The target is a PAAR domain-containing protein from Paraburkholderia.

Target sequence: MAERAHIYEGDHTTAGGTVADGIDGTGYNGRRMGYIGAHVTCPACGTTGRIGKNGERFEQDWYGKVPALEGDFCLCACNPKPALIASLHAWAVGDGREDG

Starting minibinder sequence: NFKMNPQLVSFVLRPLRRAFPGYSLREAYEIAQQMAQEHVEEFAELQRRMEIGDISEEELARAGERFVEIFREVARRRAA

Predicted structure:
Amino acid sequence: MAERAHIYEGDHTTAGGTVADGIDGTGYNGRRMGYIGAHVTCPACGTTGRIGKNGERFEQDWYGKVPALEGDFCLCACNPKPALIASLHAWAVGDGREDG
Amino acid sequence: NFKMNPQLVSFVLRPLRRAFPGYSLREAYEIAQQMAQEHVEEFAELQRRMEIGDISEEELARAGERFVEIFREVARRRAA
């Protein structure tokens, strides 16, 4: 099963963007976890995007927020959409699907 | 009561998935939640230390071994 790293506040995109929001009560070393829908700045197109899912994952929600993973999209005005780049690879989760 | 945040869930599940590959991710997750409920103080303290970065590689490895021990106990009881 492939593992994908968690995304944190301050992590960048392939277009130089920066994750600008996080989940309260989470984090590592003082940076909160990014989540689906969190704001991401994007200097390449000058818009503020939001994190969009790229592929399935073992989903958990934490107070209504789903943690973002490396490779998720920055949904800004860029085309193609930039991808999120993780700065921390020690913490990862499998991206495999569980059939019920 | 106590609920592991997503980062702690990922940290706990990783060694369990490696040690017990016969369990589905959902099954392992359910057992891990029971582990945390039975050892609240231990898991809550670990969660807090991870958030502030106050945990060494040695402590991480030892925690992984500890999770495997606890999982074995809980899984045995659930199968009975």

All structures here are computed rather than measured, and the effect of each mutation is inferred from how a model rates the predicted interface.

The first variant changes the binder's proline 15 to alanine, and predicted binding is essentially unchanged. Neither residue, in helix 1, makes steady contact with the target. Alanine usually suits a helix better, but that brings no evident benefit here, and the starting design is kept.

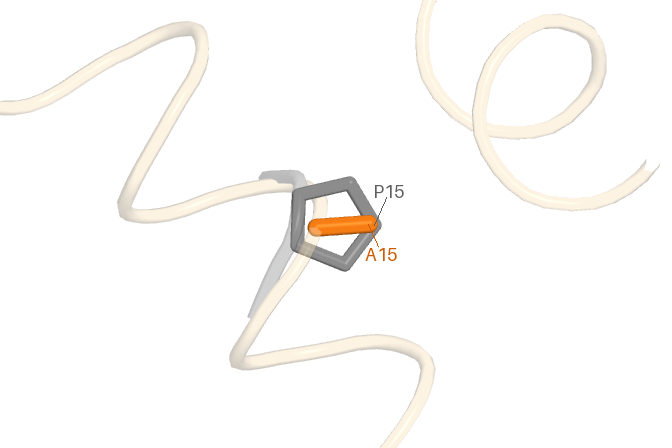
Proline 15 to alanine, with the old side chain gray and the new one orange; target residues, blue in the close-ups, are too distant to appear here. Only one of the repeated predictions is pictured each time, with dashes for its possible hydrogen bonds; the text counts only contacts that most of the models share.

Changing lysine 3 to tyrosine and leucine 25 to lysine is predicted to diminish binding sharply. Lys3, in the binder's opening loop, rests against the target's Trp62, while Leu25 in helix 2 meets the target's Phe58 and Glu98. The variant cannot be placed reliably. A charge beside Phe58 may be unwelcome, but either mutation could be responsible.

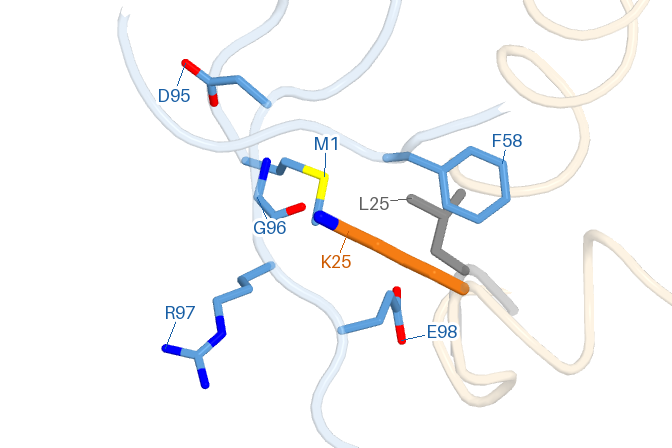
Leucine 25 to lysine, overlaid on the earlier pose, near target Phe58, Arg97 and Glu98.

With phenylalanine 11 to asparagine and arginine 26 to lysine, the design is far less likely to bind, by the model. The original residues only graze the target's Trp91 and Phe58, respectively, and no dependable pose emerges. Such light contacts explain little, though losing a large hydrophobic side chain could unsettle helix 1.

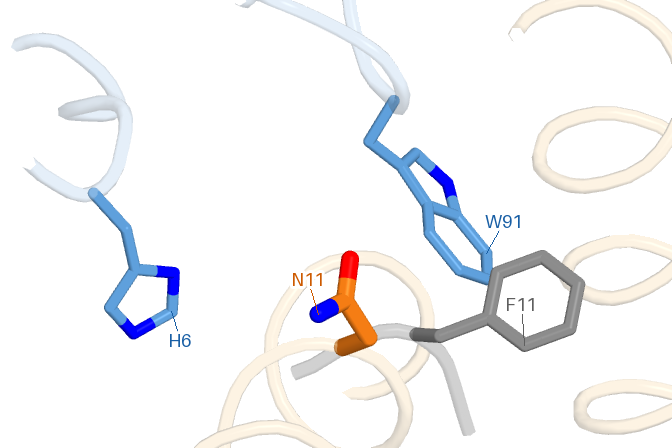
Phenylalanine 11 to asparagine, beside target His6 and Trp91.

Leucine 25 to tyrosine, paired with methionine 50 to tyrosine, is predicted to diminish binding. Met50 in helix 3 lies against the target's Trp91, across the site from Leu25 and its partner Phe58. The pose becomes uncertain, so whether either new ring finds a place is unknown.

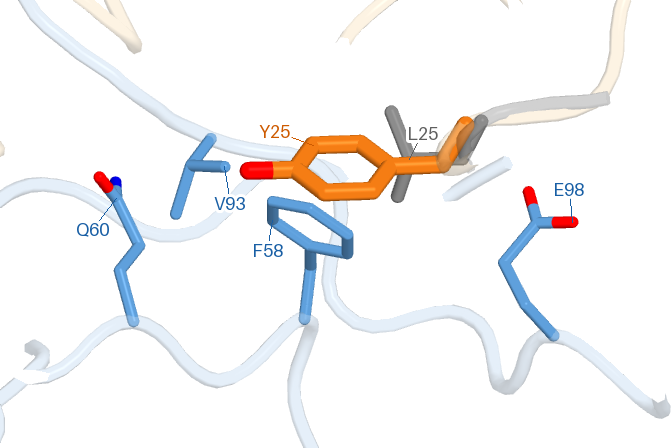
Leucine 25 to tyrosine, overlaid on the earlier pose, near target Phe58, Gln60, Val93 and Glu98.

Leucine 13 to valine with arginine 18 to alanine greatly diminishes predicted binding. Both sit in helix 1, where Leu13 brushes the target's Phe58 and Arg18 has no lasting partner on the target. The model cannot settle on a complex. Valine's shorter reach and weaker helix preference might matter, but the contacts give no clear cause.

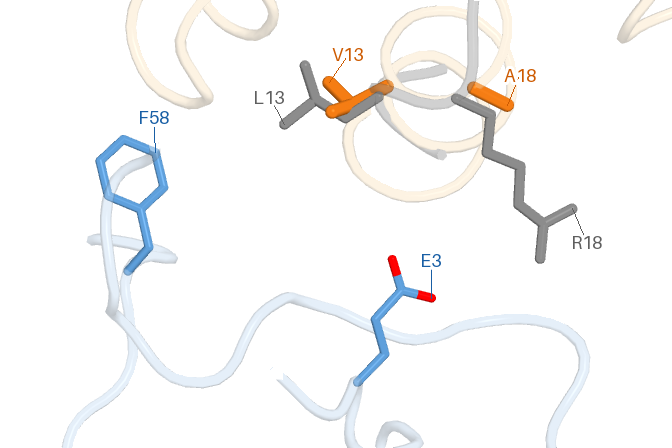
Leucine 13 to valine and arginine 18 to alanine, with target Glu3 and Phe58.

The model finds a variant carrying glutamine 7 to leucine and tyrosine 29 to glutamine much less likely to bind. Gln7 in helix 1 hydrogen-bonds to the target's Tyr8 and Gly27 backbone and nestles against Tyr28 and Met33; Tyr29 in helix 2 leans on Phe58. No reliable pose remains. Leucine cannot make those hydrogen bonds and glutamine lacks the ring, so both losses may count.

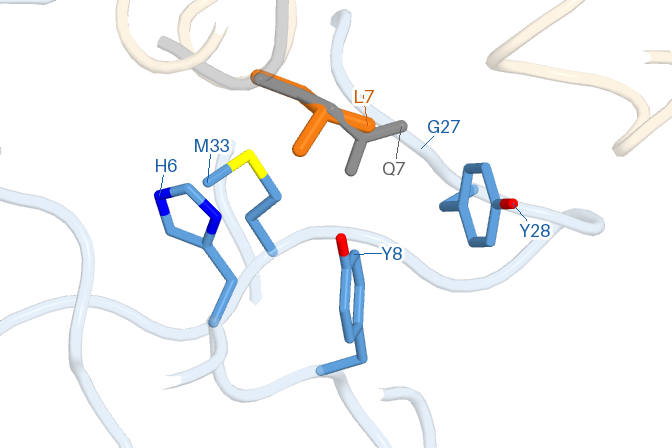
Glutamine 7 to leucine, among target Tyr8, Gly27, Tyr28 and Met33.

Arginine 17 to glutamine leaves predicted binding about the same. This helix 1 residue trades faint contacts with the target's Met1 and Glu98 for one with Gly94. Elsewhere, the binder's Ser10 gains a hydrogen bond to Gln60, while its Pro6 loses touch with Met33. The positive charge seems dispensable in this setting, but the mutation is not kept.

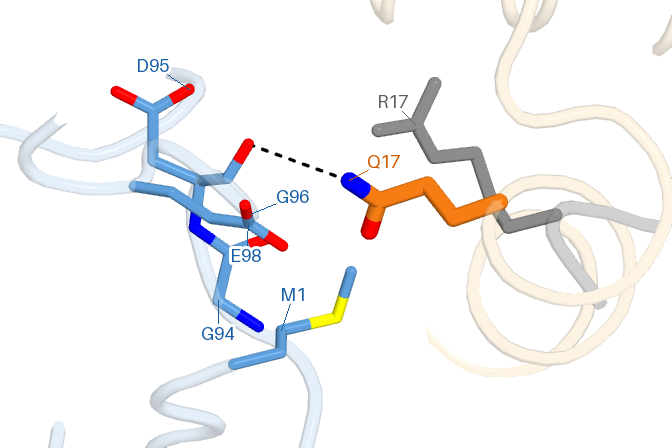
Arginine 17 to glutamine, near target Met1, Gly94 and Glu98.

Serine 10 to arginine makes binding less likely, by the model. Ser10 in helix 1 sits against the target's His6 and hydrogen-bonds to it, whereas the arginine variant has no trustworthy pose. The spot probably suits a short polar group that can bond at close range.

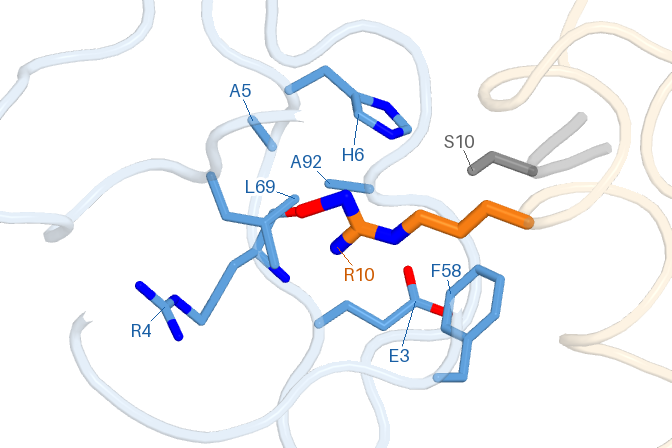
Serine 10 to arginine, near target Glu3, His6, Phe58 and Ala92.

Combining serine 10 to glycine with arginine 14 to tyrosine is predicted to diminish binding severely. The pair removes both the hydroxyl that bonds to the target's His6 and the charge, one helical turn along, that forms a salt bridge with its Glu3. The complex is left unresolved. Glycine may also loosen the helix, and these effects cannot be separated.

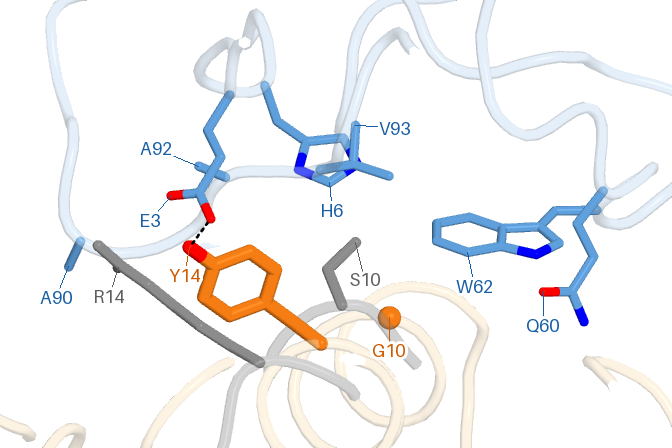
Serine 10 to glycine and arginine 14 to tyrosine, with target Glu3, His6 and Ala92.

Arginine 17 to tyrosine together with arginine 18 to isoleucine leaves the design far less likely to bind, by the model, and without a dependable pose. The arginines made little or no target contact, so lost contacts hardly explain this. Two more hydrophobic residues may suit the polar interface edge poorly.

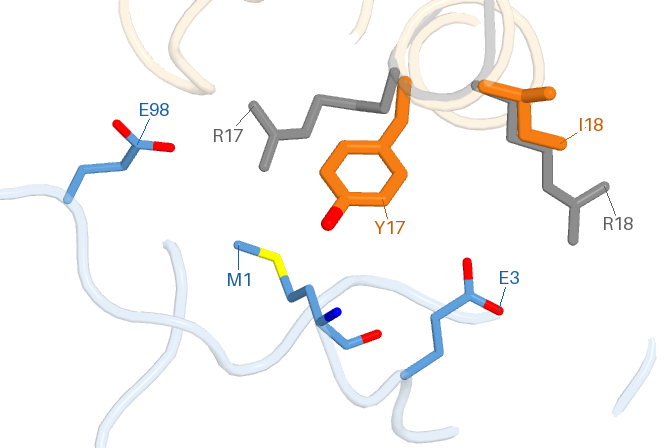
Arginine 17 to tyrosine and arginine 18 to isoleucine, overlaid on the earlier pose, near target Met1, Glu3 and Glu98.

Leucine 25 to arginine and tyrosine 29 to methionine are together predicted to diminish binding. Both original side chains cover the target's Phe58, and the variant's placement is uncertain. Arginine could in principle pair with the target's Glu98, but that may not repay disturbing the cover over Phe58.

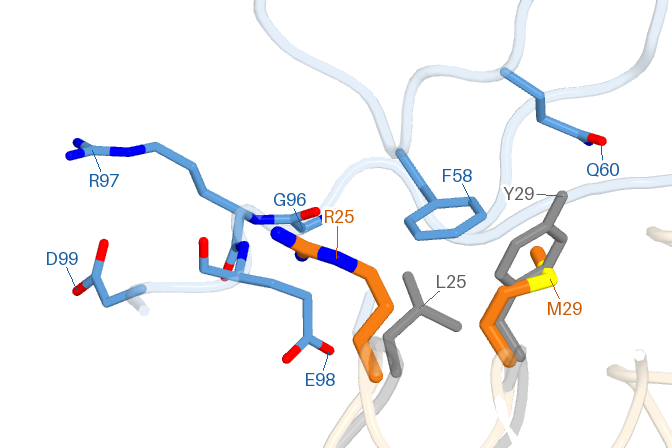
Leucine 25 to arginine and tyrosine 29 to methionine, overlaid on the earlier pose, near target Phe58, Glu98 and Asp99.

On its own, arginine 17 to tryptophan greatly diminishes predicted binding. Arginine's light touch on the target's Met1 and Glu98 gives way to no clear pose. Since glutamine is tolerated and both aromatic variants fare badly, this position appears to prefer a flexible polar side chain.

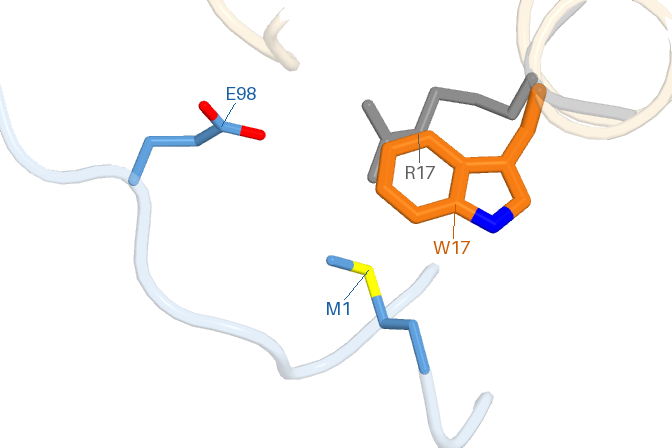
Arginine 17 to tryptophan, overlaid on the earlier pose, beside target Met1 and Glu98.

Methionine 50 to phenylalanine is much less likely to bind, by the model, which cannot position the variant with confidence. Methionine's unbranched chain can mold itself to the target's Trp91. A rigid ring presumably cannot, which would also fit the earlier tyrosine result.

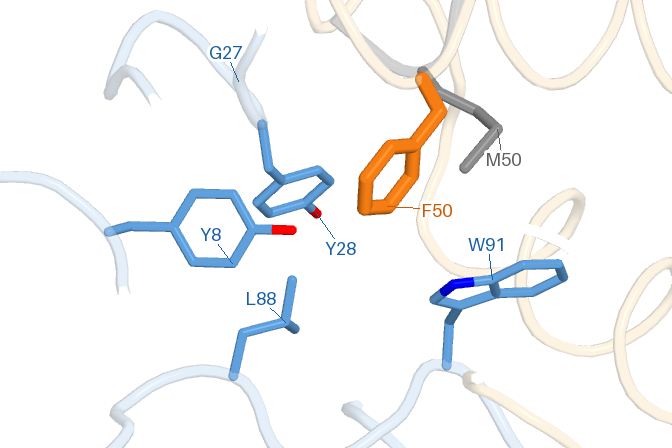
Methionine 50 to phenylalanine, near target Tyr8, Tyr28 and Trp91.

Glutamine 7 to lysine is predicted to diminish binding steeply and yields no reliable pose. Glutamine's neutral amide both donates and accepts hydrogen bonds, suiting the target's Tyr8 and Gly27 backbone. Lysine only donates and brings a charge among Tyr28 and Met33. Like the leucine variant, it suggests the amide matters.

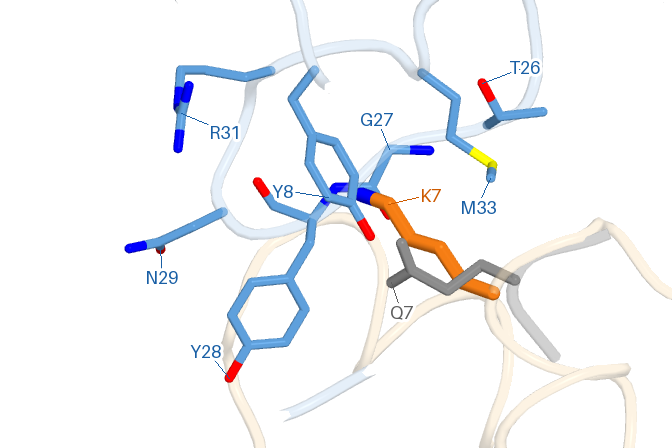
Glutamine 7 to lysine, overlaid on the earlier pose, among target Tyr8, Gly27, Tyr28 and Met33.

Glutamine 34 to glutamate with glutamate 51 to glutamine is predicted to boost binding. Position 34 in helix 2 has no steady target contact either way. In helix 3, Gln51 keeps glutamate's contact with the target's Thr26 and its backbone bonds to Asn29 and Gly30, and adds a hydrogen bond to the Gly25 backbone, while the binder's Gln7 loses its bond to Gly27. An amide can donate to a backbone carbonyl where a carboxylate cannot, a plausible benefit, though neither mutation is tested alone. This becomes the best design so far.

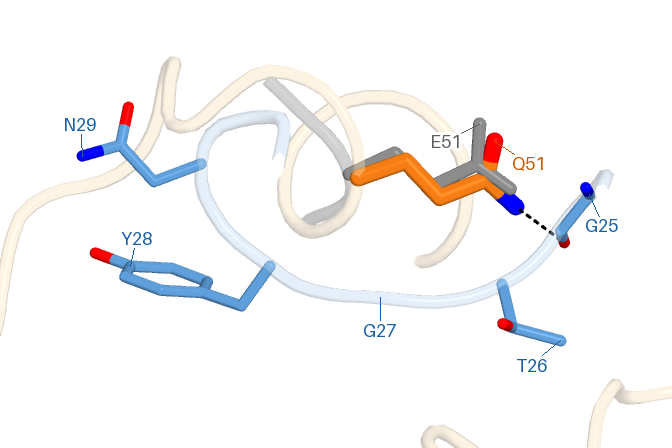
Glutamate 51 to glutamine, beside target Gly25, Thr26 and Asn29.

On that background, proline 15 to alanine plus leucine 25 to tryptophan is predicted to boost binding greatly. Ala15 still has no steady contact, but Trp25 spreads beyond the target's Phe58 to Glu3, Val93 and Gly94. The binder's Leu13 now presses on Phe58, its Ser10 switches its hydrogen bond from His6 to the Ala92 backbone, and its Gln51 loses the Gly25 bond. Because Ala15 alone changed little earlier, the broad indole surface is the likelier cause. Both mutations are carried forward.

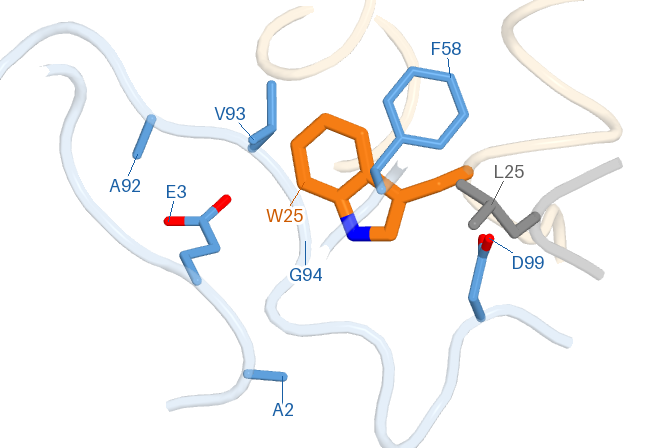
Leucine 25 to tryptophan, with target Glu3, Phe58, Val93 and Gly94.

Asparagine 5 to tyrosine and leucine 60 to methionine make the design far less likely to bind than the best design so far, by the model. In the opening loop, Tyr5 still touches the target's Thr26 and Trp62 but lacks asparagine's hydrogen bond to the Gly25 backbone. Met60 in helix 4 meets Trp91 as leucine did. The binder's Gln7 and Ser10 give up bonds to Tyr8 and Ala92 for bonds to Gly27 and His6, and its Arg14 leaves Ala92. Helix 1 may be seated less well, though the blame cannot be assigned.

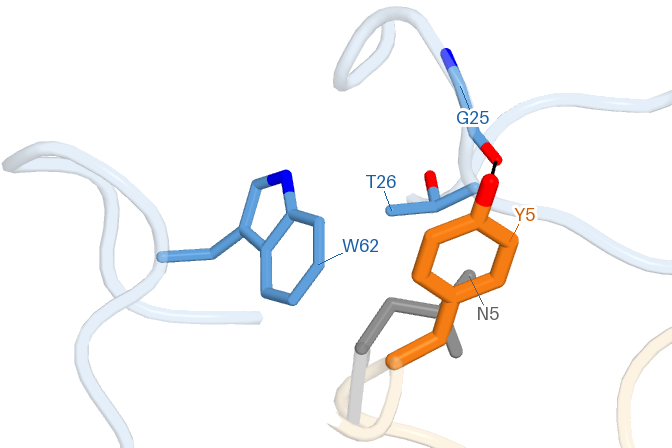
Asparagine 5 to tyrosine, beside target Gly25, Thr26 and Trp62.

Isoleucine 52 to alanine is predicted to boost binding and joins the best design so far. At this helix 3 position, isoleucine skims the target's Asn29 and Gly30, and alanine only Asn29. The contacts do not explain the gain, although a small, helix-friendly residue might ease the fit against this loop.

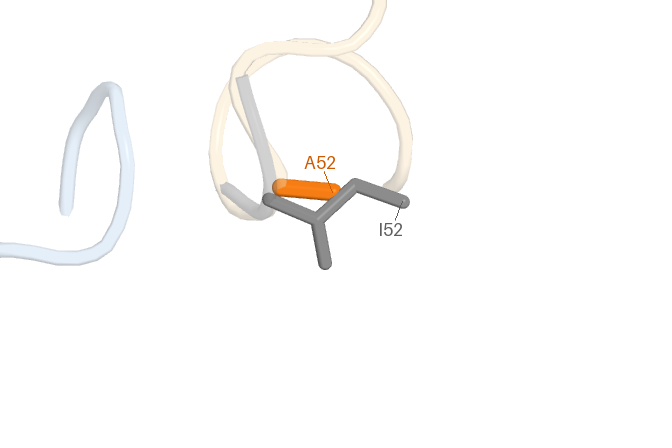
Isoleucine 52 to alanine, with no target residue close enough to be drawn.

Lysine 3 to isoleucine with methionine 50 to isoleucine sharply diminishes predicted binding, so neither is kept. Ile3 still touches the target's Trp62 but cannot make lysine's hydrogen bond to the Asp61 backbone. Ile50 retains methionine's contacts with Tyr28, Trp91 and the Asn29 backbone. The binder's Pro6 and Gln7 lose packing against Gln60 and Tyr28, and its Ser10 exchanges Ala92 for His6 and Gln60. The missing lysine bond, a stiffer residue at 50, or both may shift the binder.

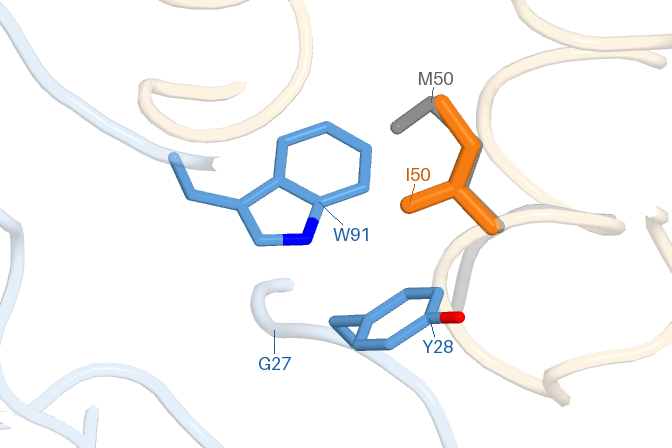
Methionine 50 to isoleucine, near target Gly27, Tyr28 and Trp91.

The best design overall carries proline 15 to alanine, leucine 25 to tryptophan, glutamine 34 to glutamate, glutamate 51 to glutamine and isoleucine 52 to alanine. By the model, it is far more likely to bind than the starting design, and its interface is predicted with confidence.

Final sequence: NFKMNPQLVSFVLRALRRAFPGYSWREAYEIAQEMAQEHVEEFAELQRRMQAGDISEEELARAGERFVEIFREVARRRAA

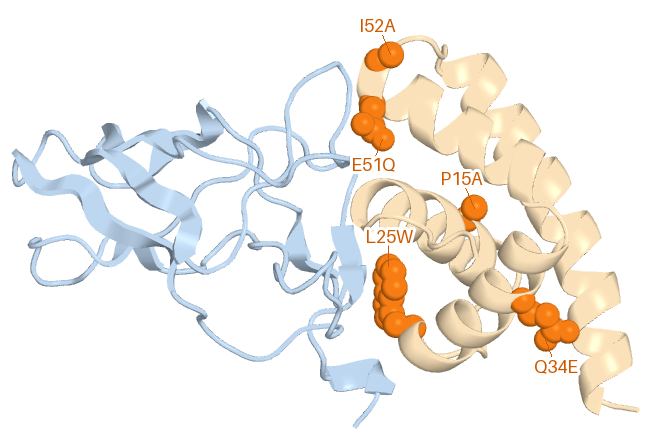
The final complex, with the target pale blue, the binder pale orange and side chains that differ from the start as orange spheres.

The predictions favor a binder that covers the target's exposed aromatic residues. Around the target's Phe58, that means tryptophan at binder position 25, reaching Val93 and Gly94 and hydrogen-bonding to Glu98, supported by Leu13, Arg26 and Tyr29. The target's Trp91 is covered by the binder's flexible Met50, with Phe11 and Leu60, and its Trp62 by Lys3, Asn5 and Pro6.

They also favor well-matched polar groups on the binder: amides at 5 and 7 for the target's Gly25 backbone and Tyr8, a small hydroxyl at 10 for the Ala92 backbone, and arginine at 14 for Glu3. Position 17 suits a flexible polar residue, and its arginine pairs with the target's Glu98 in the final model. Beside the target loop from Gly25 to Gly30, the favored design has glutamine at 51 and alanine at 52.

The clearest things to avoid in the binder, by these predictions, are lysine at 7, arginine at 10, tryptophan at 17 and phenylalanine at 50. Positive charge at 25, loss of the ring at 11 or 29, and replacement of Lys3 or Asn5 also look unfavorable, though these were tried only alongside other mutations.